Engineer: The target is a bacterial winged helix DNA-binding domain-containing protein.

Target sequence: MSGLDPAIHAVTRLELCGLLAPVDHAEFSFLRERLKVSDSVLSKHAKALEQVDYLRIDKVTRNARQRTLLSLTPAGRHAFREHVAELRRLASIADASHEVAG

Starting minibinder sequence: HRPMTPRERRIHRIYKGFIRDFEDDLRDFLANRARARARGMTEDERRHYARVGRDYRVGAYALYLLMLENGQTELARAFARRFRALVRKAAQ

Predicted complex (target, then binder):
Amino acid sequence: MSGLDPAIHAVTRLELCGLLAPVDHAEFSFLRERLKVSDSVLSKHAKALEQVDYLRIDKVTRNARQRTLLSLTPAGRHAFREHVAELRRLASIADASHEVAG
Amino acid sequence: HRPMTPRERRIHRIYKGFIRDFEDDLRDFLANRARARARGMTEDERRHYARVGRDYRVGAYALYLLMLENGQTELARAFARRFRALVRKAAQ
């Protein structure tokens, strides 16, 4: 049926997964800055992905400071790869149409 | 006008969830871009918002095509109308 994953297709979540895919983890503040979203927006999307076991949220203390780390789970990495493959298939159809003008 | 089967209602519900999450995220993006415009965007910010804006267009079209492939034509058309309306309103 559907190849797109509803948990990932919101653009902010897709981009979040894209930033996390090549690394073991990243700090919440780094991701917020790269995505150019508010703390609340990033927290909302991170929690949505955690709810479906695609993302892990770890709070750690380093040098007397609490840091929040985000990482993709193995399930999240797999789901992201499948979603991107389907998005590429659909995007080639969109490029061919080239009639989507605003 | 015919009633949907239980399976059609389930599929319809799944795509409604898809659309809700996509549009909520889009509204957040549009609001954030509007705030950035009001305070004066840097060149880096301008390029960022332009790129991400194109990603929303691609993502919307992908979701639209997927809905058509899965028999959700009326939902797809309603989504396309709302998407265009949201984008147009944000340009004002």
């Amino acid at each position: 049926m559907s190849g797109l994953d509803p948990a990932i297709h919101a653009v902010t979540r897709l981009e979040l997964c894209g930033l996390l895919a090549p690394v073991d983890h990243a700090e919440f503040s780094f991701l917020r800055e790269r995505l150019k979203v508010s703390d609340s927006v990033l927290s909302k999307h991170a929690k949505a992905l955690e709810q479906v076991d695609y993302l892990r949220i770890d709070k750690v203390t380093r040098n007397a400071r609490q840091r929040t780390l985000l990482s993709l789970t193995p399930a999240g990495r797999h789901a992201f790869r499948e979603h991107v493959a389907e998005l590429r298939r659909l995007a080639s159809i969109a490029d061919a149409s080239h009639e989507v003008a605003g | 006008h015919r009633p949907m089967t239980p399976r059609e209602r389930r599929i319809h519900r799944i795509y409604k969830g898809f659309i809700r999450d996509f549009e909520d995220d889009l509204r957040d993006f549009l609001a954030n871009r509007a705030r950035a415009r009001a305070r004066g965007m840097t060149e880096d910010e301008r390029r960022h918002y332009a790129r991400v804006g194109r990603d929303y267009r691609v993502g919307a079209y992908a979701l639209y095509l997927l809905m058509l492939e899965n028999g959700q034509t009326e939902l797809a058309r309603a989504f396309a109308r709302r998407f265009r309306a949201l984008v147009r309103k944000a340009a004002q």

Analyst: Every structure here is a computed model of binder and target together, so the outcomes are predicted, not measured.

Engineer: The first candidate is p.Leu63Arg, in the binder's second helix, where the leucine rests against target His9. How does it fare?

Analyst: Predicted binding is greatly reduced, and the starting design remains the incumbent. The models give no reliable placement for this binder, so the arginine's contacts are unknown. A long, charged side chain is probably hard to accommodate where leucine covers the histidine ring.

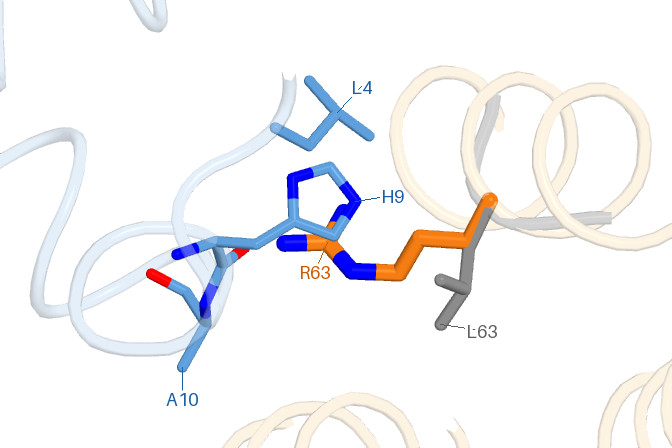
Binder p.Leu63Arg laid onto the earlier design's pose, with the old side chain gray, the new one orange, and target Leu4, His9 and Ala10 blue. Here and below, any dashes link polar atoms that lie close in one sampled model; the text counts only contacts that most of the models share.

Engineer: On the same helix, binder Leu65 only grazes target Leu90, Ile93 and Ala94. What does p.Leu65Ser do?

Analyst: It scores far below the incumbent and is dropped. No trustworthy complex emerges, and such light contacts hardly explain so large a loss. Serine is small and a poor helix former, so it may unsettle the helix in this version of the binder.

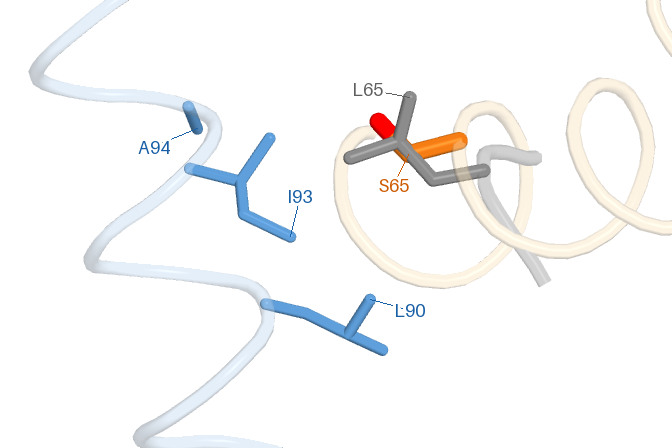
Binder p.Leu65Ser beside target Leu90, Ile93 and Ala94.

Engineer: What about p.Asp55Leu? That aspartate, also in the binder's second helix, lies close to target Glu15.

Analyst: The modelled interaction gets stronger, and this candidate becomes the incumbent. Leu55 packs against target Val11 and Glu15. The substitution likely helps in two ways, removing repulsion between two negative charges and adding nonpolar surface beside the valine.

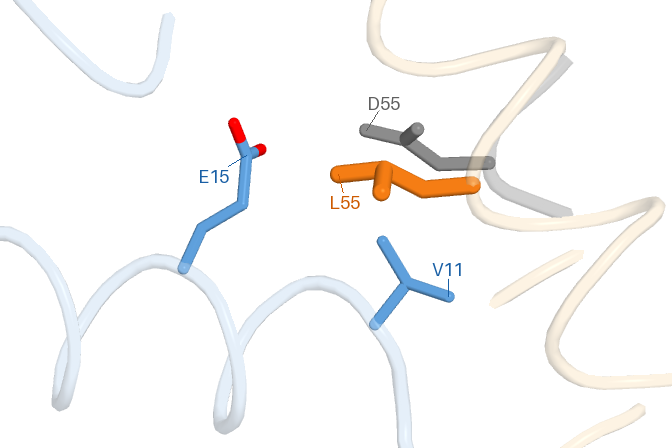
Binder p.Asp55Leu with target Val11 and Glu15.

Engineer: With that leucine now touching target Val11 and Glu15, how does p.Leu55Val compare?

Analyst: It brings a large predicted loss, so Leu55 stays. Valine still meets target Val11 but no longer reaches Glu15, and binder Tyr61 loses contact with target Val100. Removing the charge is apparently not enough. Leucine's extra reach may matter, and valine, which branches right next to the backbone, is also less comfortable in a helix.

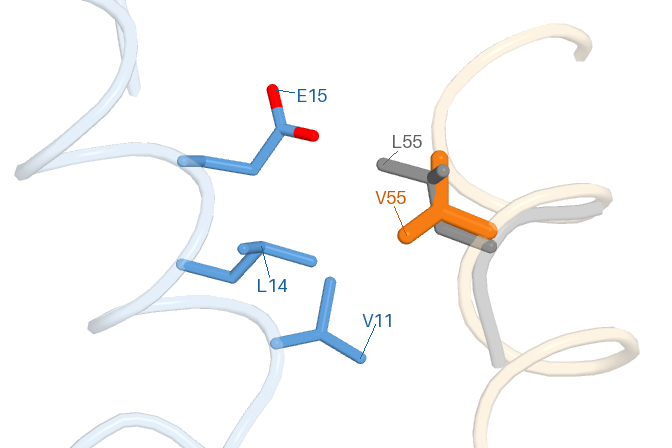
Binder p.Leu55Val near target Val11, Leu14 and Glu15.

Engineer: Binder Ala62 sits in the second helix against target Leu90. What happens with p.Ala62Leu?

Analyst: Predicted affinity is much lower, and the alanine is retained. The binder finds no dependable position on the target, leaving no new contacts to read. One possibility is that the larger side chain is difficult to fit among the neighbors it has in this incumbent.

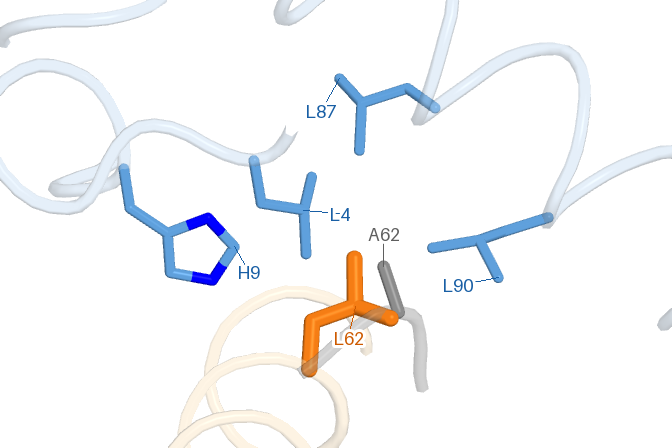
Binder p.Ala62Leu among target Leu4, His9, Leu87 and Leu90.

Engineer: One helical turn along, binder Leu66 contacts Ser2 and Leu4 in the target's N-terminal loop. What does p.Leu66Ala give?

Analyst: A large predicted gain, so the new incumbent carries both Leu55 and Ala66. Alanine keeps the contact with target Leu4. Binder Asn70 gains a hydrogen bond to the backbone of target Met1, while binder Tyr61 leaves target Val100. The smaller side chain plausibly lets the target's loop settle against the helix more comfortably.

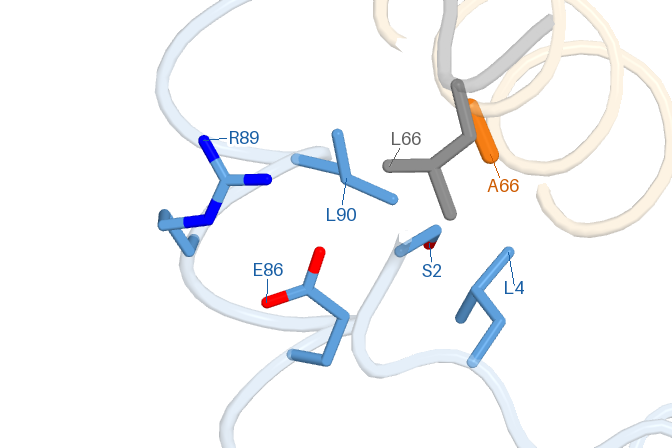
Binder p.Leu66Ala with target Ser2, Leu4, Glu86, Arg89 and Leu90.

Engineer: Earlier in that helix, binder Tyr49 just brushes target Lys36. How does p.Tyr49Trp turn out?

Analyst: Predicted binding is essentially unchanged, and the incumbent stands. Tryptophan lies more fully against Lys36, but the hydrogen bond from binder Asn70 to target Met1 disappears. These changes may offset each other, or neither may count for much.

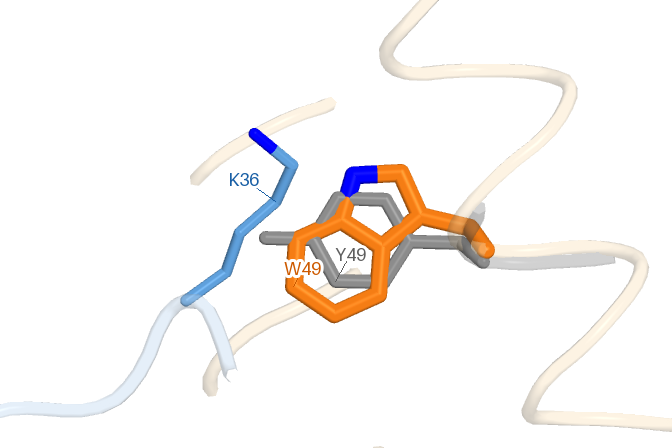
Binder p.Tyr49Trp next to target Lys36.

Engineer: Binder Asn70 touches target Met1 as well as bonding to its backbone. What is the effect of p.Asn70Asp?

Analyst: It scores level with the incumbent and is not adopted. Aspartate still touches Met1, but its hydrogen bond goes to the backbone of target Ser2, and binder Ile11 picks up a contact with Met1. The end of the target chain seems adaptable enough to accept either arrangement.

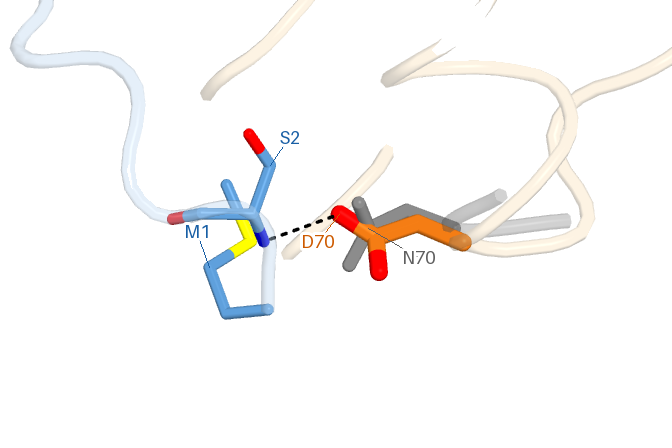
Binder p.Asn70Asp with target Met1 and Ser2.

Engineer: In the incumbent, binder Leu65 packs against target Leu90 and Ile93. What comes of p.Leu65Trp?

Analyst: The modelled interaction is about as strong as before, so leucine stays. Tryptophan contacts Ile93 and gives up Leu90. Its larger ring apparently finds no additional surface to use on this target helix.

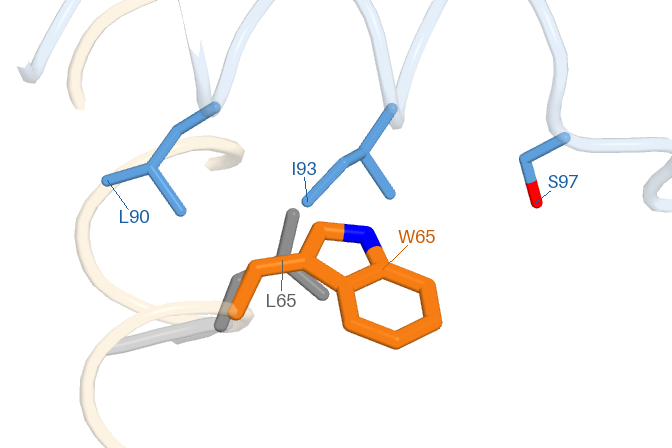
Binder p.Leu65Trp alongside target Leu90, Ile93 and Ser97.

Engineer: The backbone of binder Gly59, in the second helix, hydrogen bonds to target His9. How does p.Gly59Lys do?

Analyst: The modelled interaction gets much weaker, and glycine is kept. There is no convincing bound arrangement for the lysine candidate. Having no side chain probably lets glycine bring the helix close enough for that hydrogen bond, whereas lysine would push both bulk and charge into a narrow space.

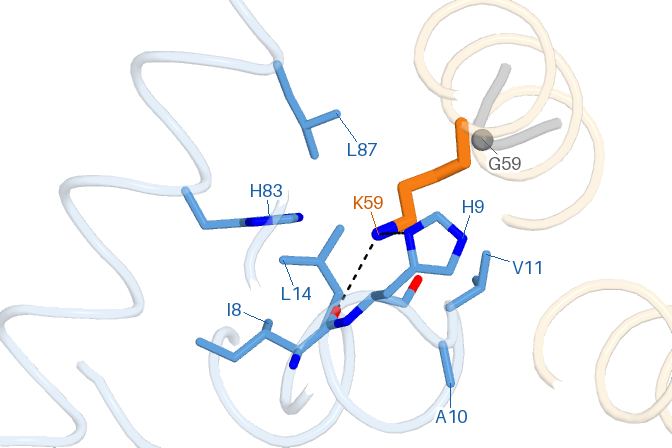
Binder p.Gly59Lys with target residues including His9, Val11, Leu14 and Leu87.

Engineer: Back at binder Leu65, with its contacts to target Leu90 and Ile93, what about p.Leu65Asn?

Analyst: Predicted affinity holds steady, and the incumbent is unchanged. Asparagine touches target Leu90, Ile93 and Ala96 and hydrogen bonds to the Leu90 backbone. Binder Val58 gains target Leu87, binder Tyr61 shifts from target Ala94 to Ala96 and Ser97, and binder Ala66 loses target Leu4. A polar residue is thus tolerated, perhaps because the contacts rearrange. The serine result comes from a different background, so the two are not directly comparable.

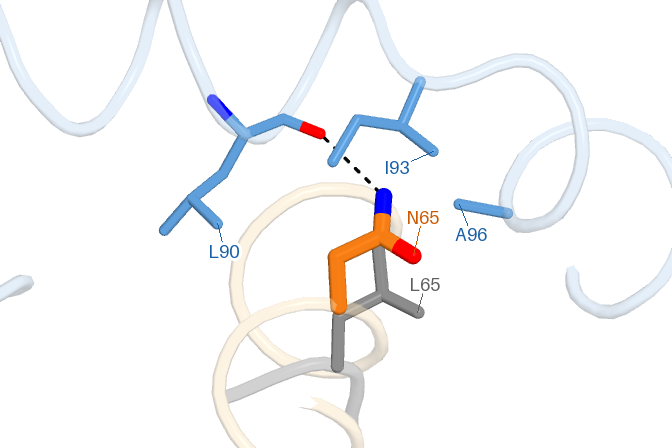
Binder p.Leu65Asn with target Leu90, Ile93 and Ala96.

Engineer: In the binder's first helix, Phe18 lies against target Leu4, Asp5, Pro6 and His9. What does p.Phe18Met do?

Analyst: Predicted binding is improved, and Met18 joins Leu55 and Ala66 in the incumbent. Methionine keeps target Leu4, Pro6 and His9 but not Asp5. Binder Phe22 now reaches target Val11, while binder Asn70 loses its hydrogen bond to target Met1. A flexible nonpolar chain may follow this loop's contour better than a rigid ring, and the gain suggests that the Asn70 bond is dispensable.

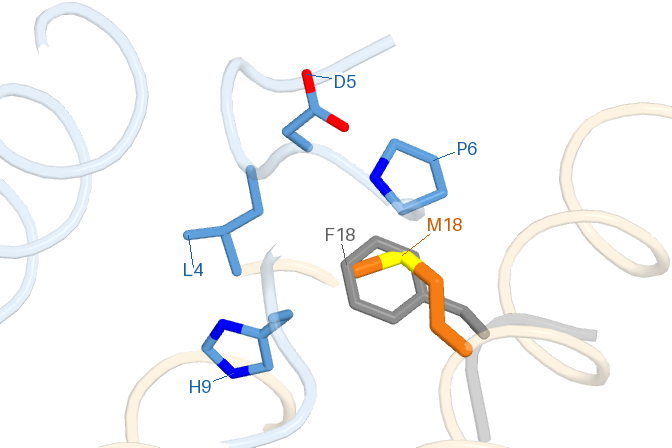
Binder p.Phe18Met against target Leu4, Asp5, Pro6 and His9.

Engineer: Binder Leu65 still meets target Leu90 and Ile93. Where does p.Leu65Val land?

Analyst: About even with the incumbent in predicted binding, and it is not carried forward. The shorter valine keeps only Leu90. Since tryptophan keeps only Ile93 with a similar outcome, neither contact looks essential by itself.

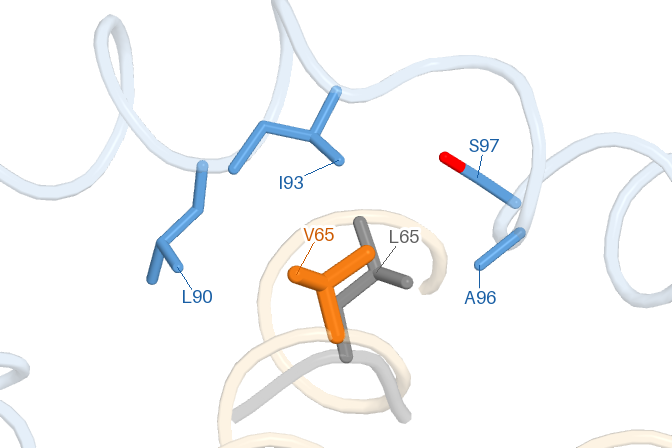
Binder p.Leu65Val near target Leu90, Ile93, Ala96 and Ser97.

Engineer: Arg57, in the binder's second helix, has no lasting contact with the target. And p.Arg57His?

Analyst: There is no appreciable predicted gain or loss, so arginine remains. Histidine makes no consistent contact either, which suggests that this position contributes little to the interface.

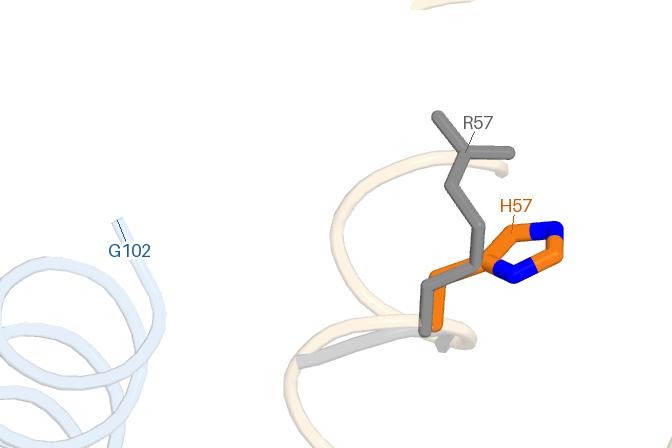
Binder p.Arg57His with target Gly102.

Engineer: On the same helix, binder Tyr61 rests on target Ala94. How does p.Tyr61Phe compare?

Analyst: Predicted affinity is much the same, and the incumbent keeps its tyrosine. Phenylalanine sits on Ala94 too. The ring presumably supplies the contact, with the hydroxyl adding little in this design.

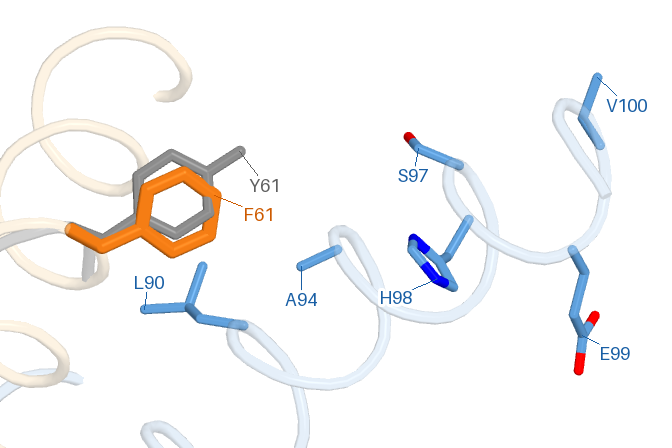
Binder p.Tyr61Phe with target residues including Leu90, Ala94, Ser97 and Val100.

Engineer: Binder Asp44, near the start of the second helix, forms a salt bridge with target Lys36. What follows from p.Asp44Pro?

Analyst: The candidate scores alongside the incumbent, which stays in place. Proline loses the salt bridge and has no stable target contact. An exposed ion pair often contributes little because water competes for both charges, and proline is usually tolerated in a helix's first turn. Both may apply here.

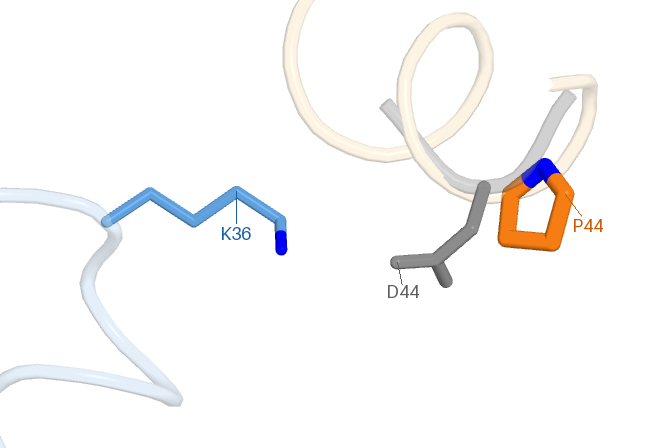
Binder p.Asp44Pro beside target Lys36.

Engineer: Its neighbor, binder Glu45, leans on that same target lysine. What about p.Glu45His?

Analyst: Predicted binding is effectively unchanged, and glutamate is retained. Histidine also lies against Lys36, so a negative charge does not appear necessary for this contact.

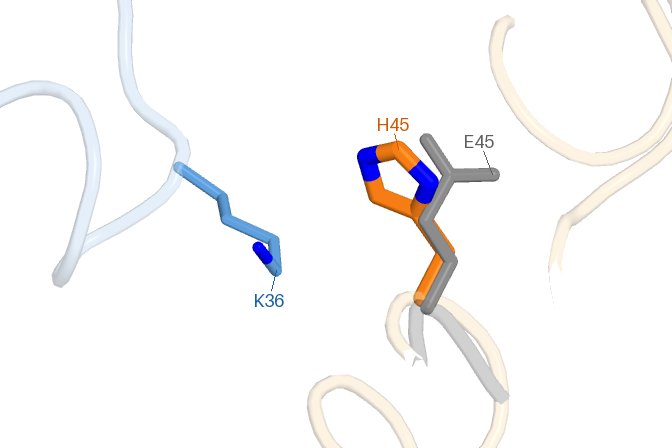
Binder p.Glu45His with target Lys36.

Engineer: Binder Ala62 still touches target Leu90. What does p.Ala62Leu do in the present incumbent?

Analyst: This time the modelled interaction keeps about the same strength, and alanine stays. Leucine contacts target Leu87 and Leu90, while binder Leu65 loses Leu90, possibly an even trade. The same substitution gives a large predicted loss in the design with Leu66 and Phe18. Ala66, one turn away, may leave more room, but Met18 differs too, and no candidate separates their effects.

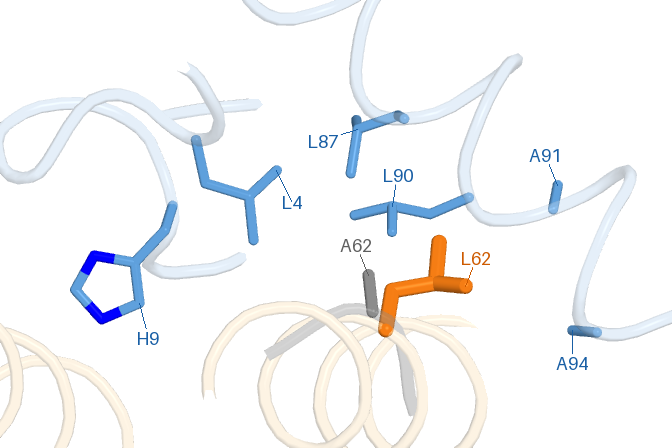
Binder p.Ala62Leu with target Leu4, His9, Leu87, Leu90, Ala91 and Ala94.

Engineer: Which design ranks highest overall?

Analyst: The one combining p.Phe18Met, p.Asp55Leu and p.Leu66Ala, whose predicted binding is greatly improved over the start.

Its sequence is: HRPMTPRERRIHRIYKGMIRDFEDDLRDFLANRARARARGMTEDERRHYARVGRLYRVGAYALYLAMLENGQTELARAFARRFRALVRKAAQ

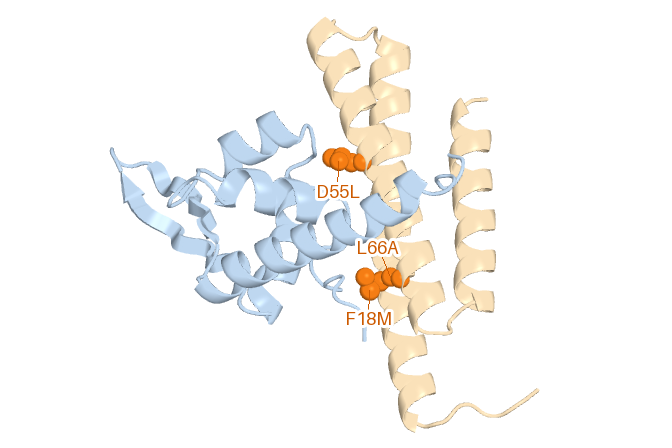
The whole final complex, with the target pale blue, the binder pale orange, and the side chains that differ from the start as orange spheres.

Engineer: What does this target want from a binder?

Analyst: The predictions favor a close, largely nonpolar fit around target Leu4, Pro6, His9 and Val11. On the binder, that means flexible methionine at 18, leucine at 55 and 63, glycine at 59 and a small alanine at 66, with the rings of Phe22 and Tyr56 against target Val11.

Polar contacts flank this patch in the model. Binder Asp21, Asp28 and Arg51 pair with target Arg13, Lys44 and Glu15, respectively, and binder Asp25 hydrogen bonds to target Thr12, His45 and the Val11 backbone. No candidate varies these, so their importance is untested.

Binder positions 44, 45 and 49, around target Lys36, accept substitutions without predicted benefit. So do 61, 62 and 65, along the target helix bearing Leu90, although tolerance at 62, and possibly 65, depends on the rest of the binder.

The predictions argue against long, charged side chains at binder positions 59 and 63, aspartate or the shorter valine at 55, leucine's bulk at 66 and, at least in the starting design, serine at 65.